A helical minibinder for a streptococcal thioredoxin

The target was the thiol reductase thioredoxin of Streptococcus iniae. Its modelled site combined helices, strands and a loop, with nonpolar side chains bordered by acidic and polar ones.

Target sequence: MSIEAIFQAFTPVNMDQMETLLQKEELILFVGRLSCPYCRKFAPKLQQASLSQKKEVYFLDSEDLAYFDDIQAFRHQFGMTTVPALLVKHQGSLDLVCDSSMTLSEIEKRLAI

Starting binder, 77 residues: DALEALERRFRSQMRIMAFVIYLRVRRRLRRRAAEQGAGPGGEAALAAAIRRETRERPREYYRRSRREYRAERRRLQ

All structures were computed, and each swap's effect on binding was predicted rather than measured.

The binder met the site with its first helix. Its Ile16 lay against target Leu22, Phe78, Lys89 and Leu94, and its Phe19 against Met15, Ala73, Phe74, Gln77 and Phe78. Further along, binder arginines formed salt bridges with target Glu19 and Asp70. Each design was made from, and compared with, the best so far, called the template.

1. With R8I and Y22E, the design scored level with the template, which was kept. Binder position 8 still only grazed the target. Glu22 gave up the tyrosine's packing and its hydrogen bond to target Asp70, suggesting that these were dispensable or offset by new contacts nearby.

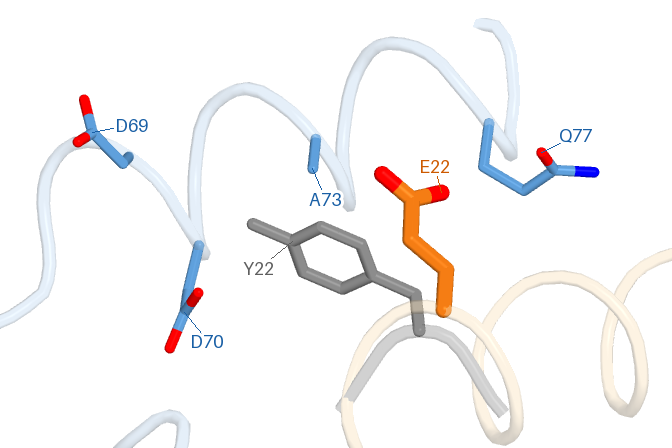
Y22E near target Asp70 and Ala73, with the old side chain gray, the new orange and target residues blue. Throughout, dashed lines are the polar contacts of just the one model drawn; a bond that most other predictions lack is treated as absent in the text.

2. F19Y with L23Y ranked worse. Binder Tyr19 lost the phenylalanine's contacts with target Ala73 and Gln77, while Tyr23 left target Met18 and Glu19 for Met15 and Asp70. Its new hydrogen bond to target Asp16 apparently did not repay the disturbed packing.

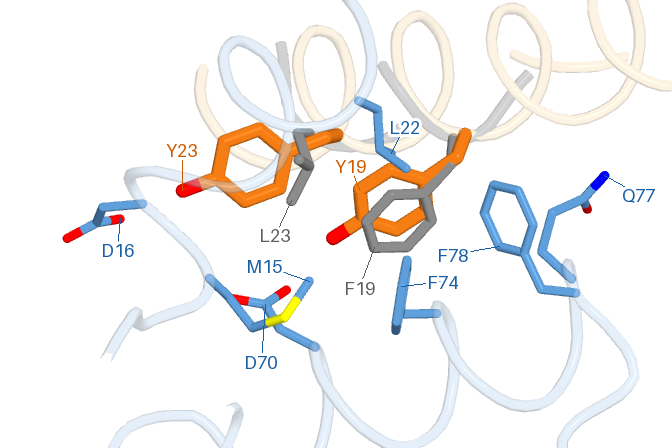
F19Y and L23Y beside target Met15, Asp16 and Phe74.

3. R15E and F19Y came out behind in the prediction. Binder Glu15 scarcely reached target Phe78, where the arginine had rested, and Tyr19 lost target Met15. The binder also shifted, breaking the hydrogen bond from its Ser12 to the backbone of target Leu94.

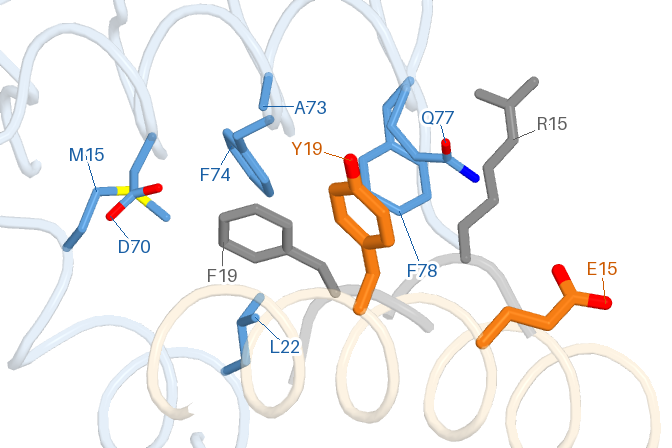
R15E and F19Y with target Met15, Gln77 and Phe78.

4. Predicted affinity was far lower with R9K, V20A and L23E. The first two positions kept their partners. Binder Leu23, however, had packed against target Met18 and Glu19, whereas Glu23 placed a negative charge near target Asp70. Repulsion and lost packing were plausible causes, though neither was isolated.

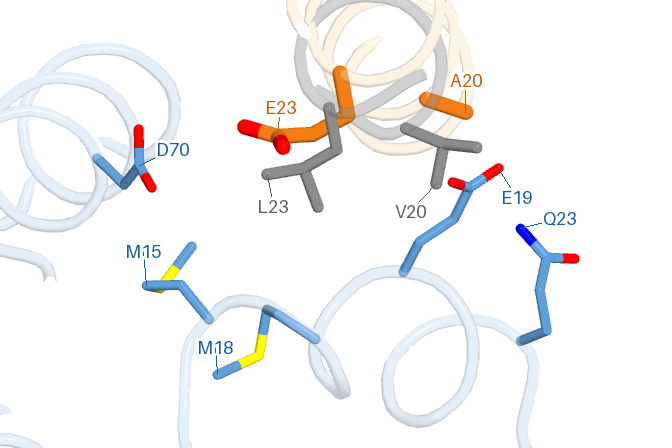
L23E and V20A near target Met18, Glu19 and Asp70.

5. The design carrying I16W and A18W scored far below the template. It could not be placed reliably, so its contacts were unknown. Binder Ile16 had sat among four target residues while Ala18 only brushed target Gln77, making crowding at position 16 a reasonable guess.

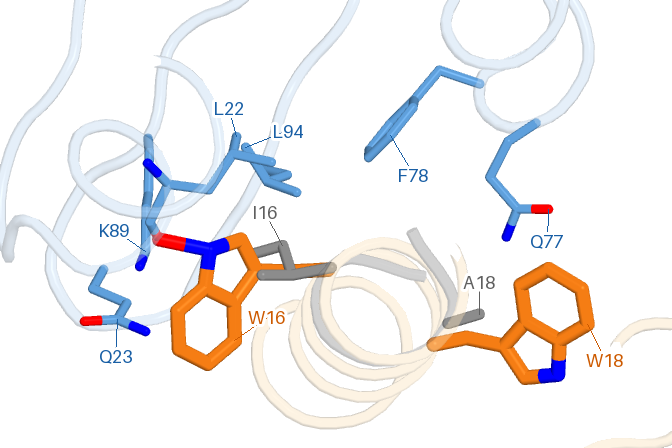
I16W and A18W with target Leu22, Gln77, Phe78 and Leu94.

6. R9Q and R15I ranked better, and this design became the template. Binder Gln9 stayed against target Gly92 and added a hydrogen bond to the Gln91 backbone. Binder Ile15 covered target Gln77, Phe78 and Leu94, where arginine had packed only against Phe78. A branched hydrocarbon seemed suited to this largely nonpolar patch, although either swap could have supplied the gain.

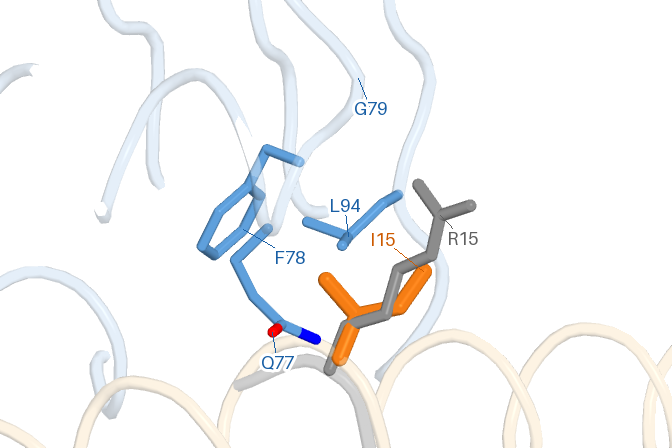
R15I beside target Gln77, Phe78 and Leu94.

7. F19H and R26T left predicted affinity about unchanged and were not retained. Binder His19 kept four of the phenylalanine's partners, losing target Met15 and Leu22, so another flat ring seemed tolerable. Thr26 surrendered the salt bridge to target Asp70, but binder Arg30 took it over, perhaps masking a cost.

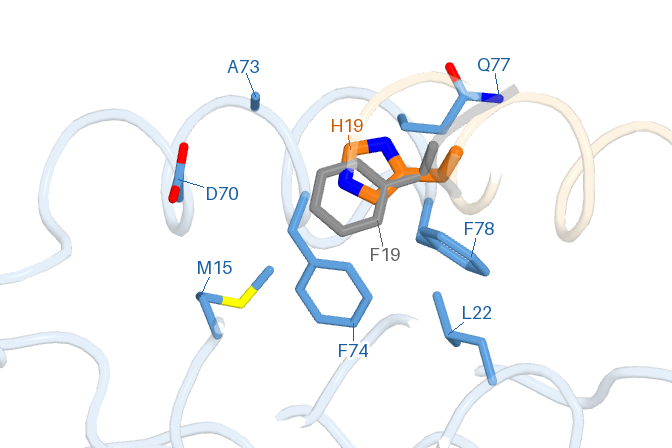
F19H among target Ala73, Phe74, Gln77 and Phe78.

8. I15V with F19V was expected to be a much weaker binder. Val15 held only target Phe78, losing Gln77 and Leu94, and binder Val19 no longer reached target Met15 or Ala73. Both swaps preserved nonpolar character, which suggested that size and reach mattered too.

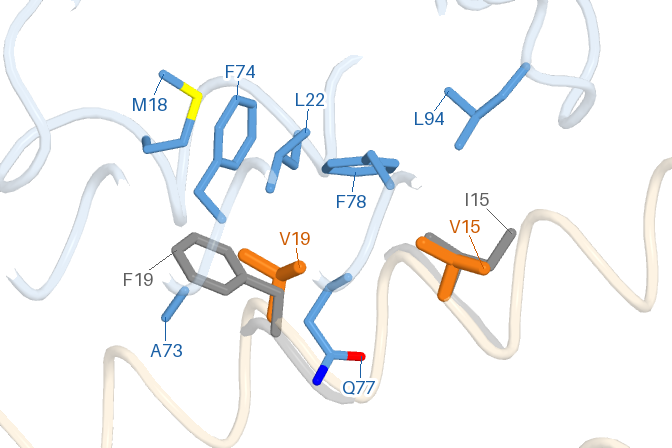
I15V and F19V with target Ala73, Phe78 and Leu94.

9. Together, R8K, I16L and F19L scored below the template. Binder Lys8 made no lasting contact, Leu16 lost target Leu22 and Phe78, and Leu19 lost target Met15, Ala73 and Gln77. The binder moved, and its Gln9 released the target loop. Even these conservative changes of shape appeared to unsettle the fit.

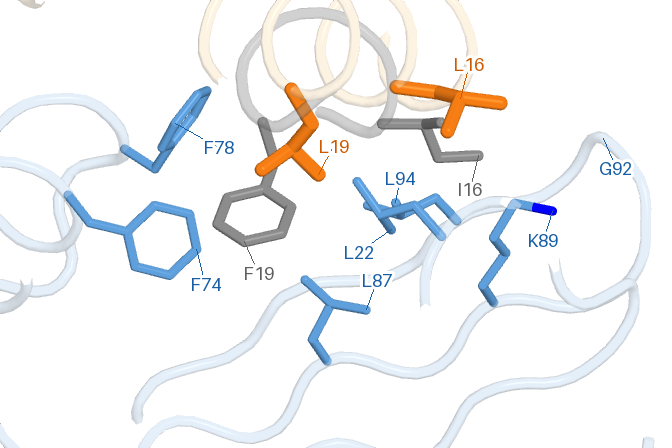
I16L and F19L near target Leu22, Phe78 and Leu94, with the old binder laid onto the new pose.

10. A18G, V20I and P58T came out ahead in the prediction, and all three entered the template. Binder Ile20 kept the valine's contacts with target Glu19 and Leu22 and, one carbon larger, also reached Gln23. Gly18 still just skimmed target Gln77, and Thr58, on the binder's second helix, had no stable partner. Binder Ile15 gained a backbone hydrogen bond to target Gln77, while Ile16 and Phe19 lost target Leu22. The added reach at position 20 offered a possible explanation, untested alone.

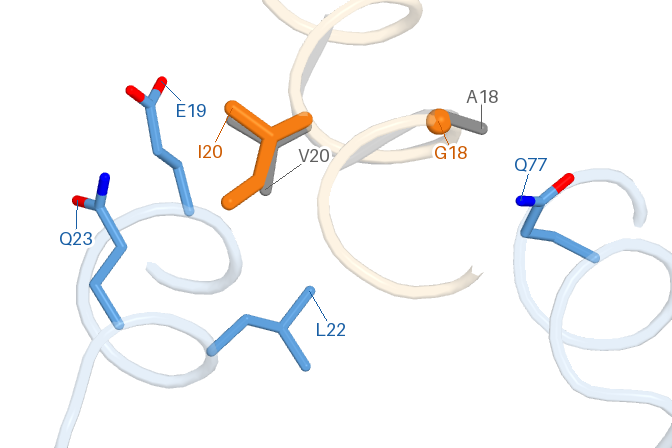
V20I and A18G with target Glu19, Leu22, Gln23 and Gln77.

11. A5Q, Q36A and A47R ranked alongside the template and were set aside. Binder position 5 remained marginal and position 36 stayed out of contact. Arg47 gained a salt bridge to target Asp69 without evident benefit, perhaps because water competes well for peripheral charges.

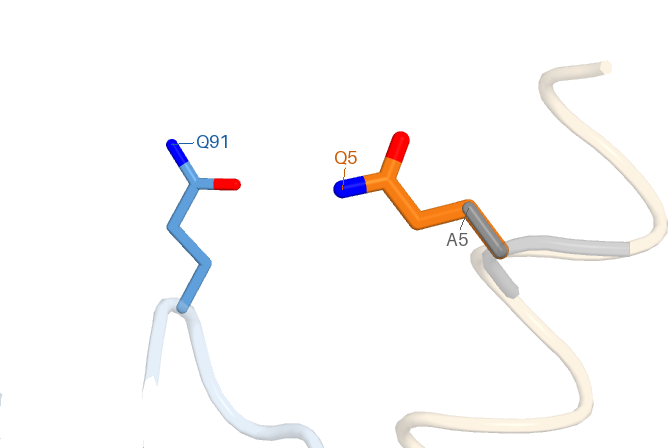
A5Q near target Gln91.

12. The combination of Q9T, S12T and F19W ranked far worse. Binder Thr9 lost the hydrogen bond to target Gln91, Thr12 added one to the target's Gly92 backbone, and Trp19 added target Leu22 to the phenylalanine's partners. Yet binder Ile15, Ile20 and Tyr22 each lost packing, so the larger ring may have displaced its neighbours.

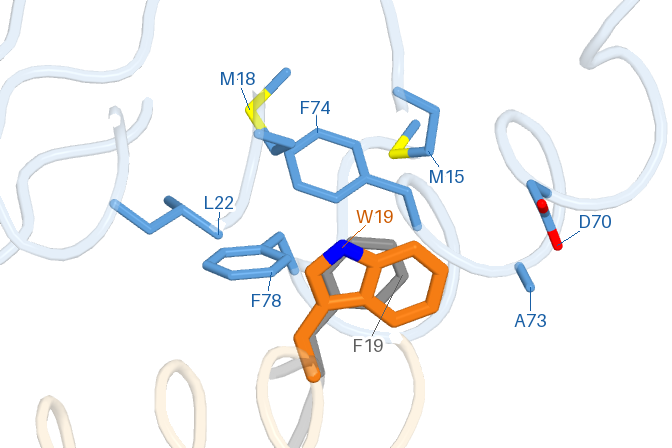
F19W among target Met15, Leu22, Phe74 and Phe78.

13. Predicted affinity held steady with R8H and R51A, and the template stood. Where arginine had grazed target Ser93, binder His8 packed against it and hydrogen-bonded to the target's Leu94 backbone. Binder position 51 remained outside the interface. The contacts did not explain the lack of gain.

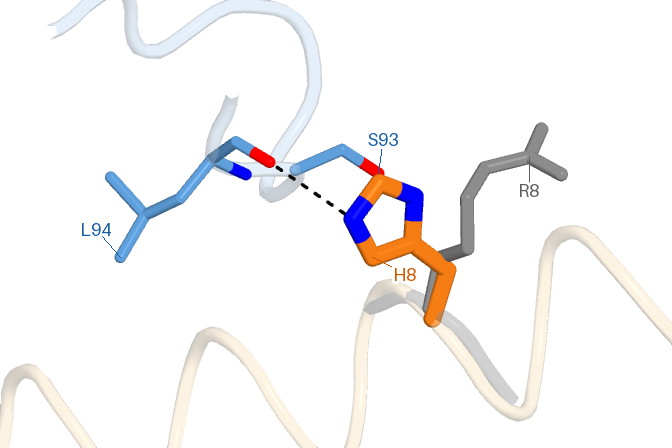
R8H beside target Ser93 and Leu94.

14. Q9N, F19W and I20Y fell far behind in the prediction. The binder's shorter Asn9 lost the hydrogen bond to target Gln91, and Tyr20 kept target Glu19 but lost Leu22 and Gln23. Trp19 gained target Met18 and Leu22 while leaving Gln77. As in design 12, tryptophan came with a swap at position 9, so its own cost was uncertain.

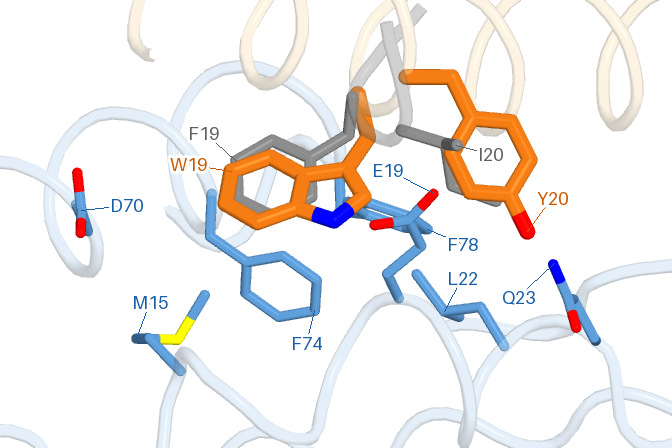
F19W and I20Y with target Glu19, Leu22, Gln23 and Phe74.

15. A5Q with A44L scored about the same as the template and was not carried forward. Binder Gln5 only brushed target Gln91 and Ser93, and position 44 had no persistent contact before or after, consistent with little effect.

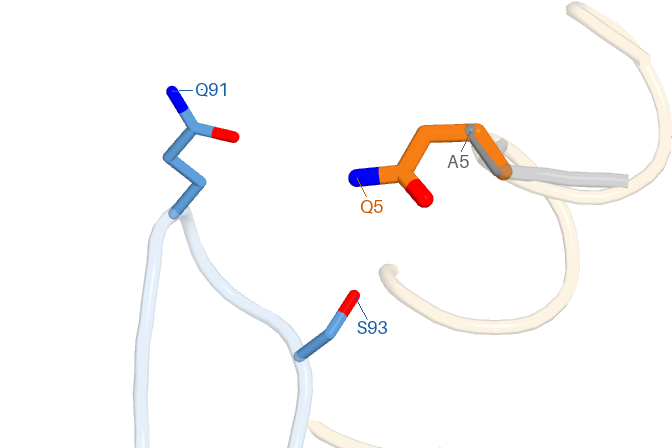
A5Q near target Gln91 and Ser93.

16. With I15R, I20M and L23V, the design was expected to bind far more weakly. Binder Arg15 hydrogen-bonded to the backbone of target Gln77 and Phe78 but lost packing against Gln77. Met20 kept the isoleucine's partners, whereas Val23 lost target Met18 and hardly reached Glu19. Binder Phe19 also left target Ala73 and Gln77 for Met18 and Leu22. The extra hydrogen bonds seemingly could not offset the altered packing.

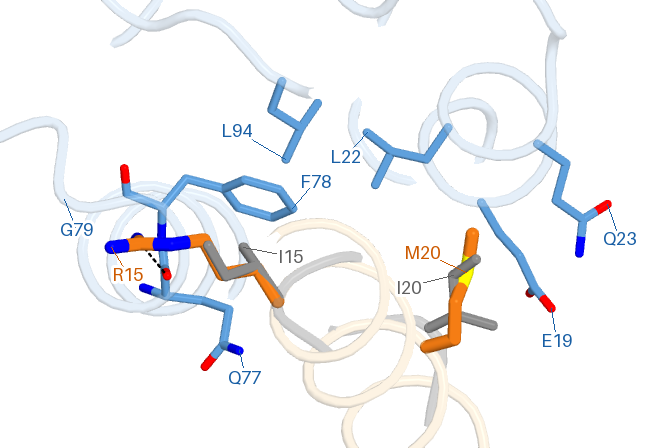
I15R and I20M with target Leu22, Gln23, Gln77 and Phe78.

Design 10 was the best overall, carrying R9Q, R15I, A18G, V20I and P58T. It ranked far better than the starting binder, and its interface was predicted with confidence.

Final sequence: DALEALERQFRSQMIIMGFIIYLRVRRRLRRRAAEQGAGPGGEAALAAAIRRETRERTREYYRRSRREYRAERRRLQ

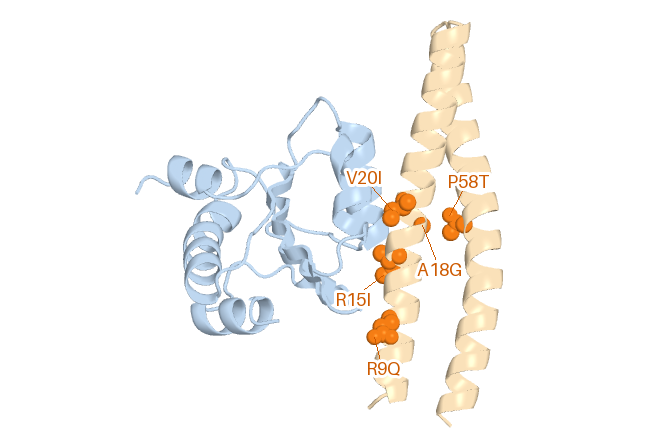
The final complex, with the target pale blue, the binder pale orange and side chains differing from the start as orange spheres.

The predictions favored a closely fitted nonpolar face on the binder's first helix: Ile15 and Ile16 against target Phe78 and Leu94, Phe19 against target Met15, Phe74 and Phe78, Ile20 against target Leu22 and Gln23, and Leu23 against target Met18 and Glu19. Position 19 did best with a medium-sized flat ring, phenylalanine or, in one design, histidine. At one end of this face, binder Gln9 and Ser12 supplied hydrogen bonds to the target backbone. At the other, binder Arg24 and Arg27 paired with target Glu19, and Arg26 and the apparently replaceable Tyr22 met target Asp70.

Because swaps always came in groups, what to avoid remained an inference. The predictions disfavored designs with aliphatic or larger aromatic residues at binder position 19, leucine or tryptophan at 16, valine or a charge at 15, shorter side chains at 9, or glutamate, valine or tyrosine at 23. Extra contacts from peripheral positions 8 and 47 brought no evident predicted gain.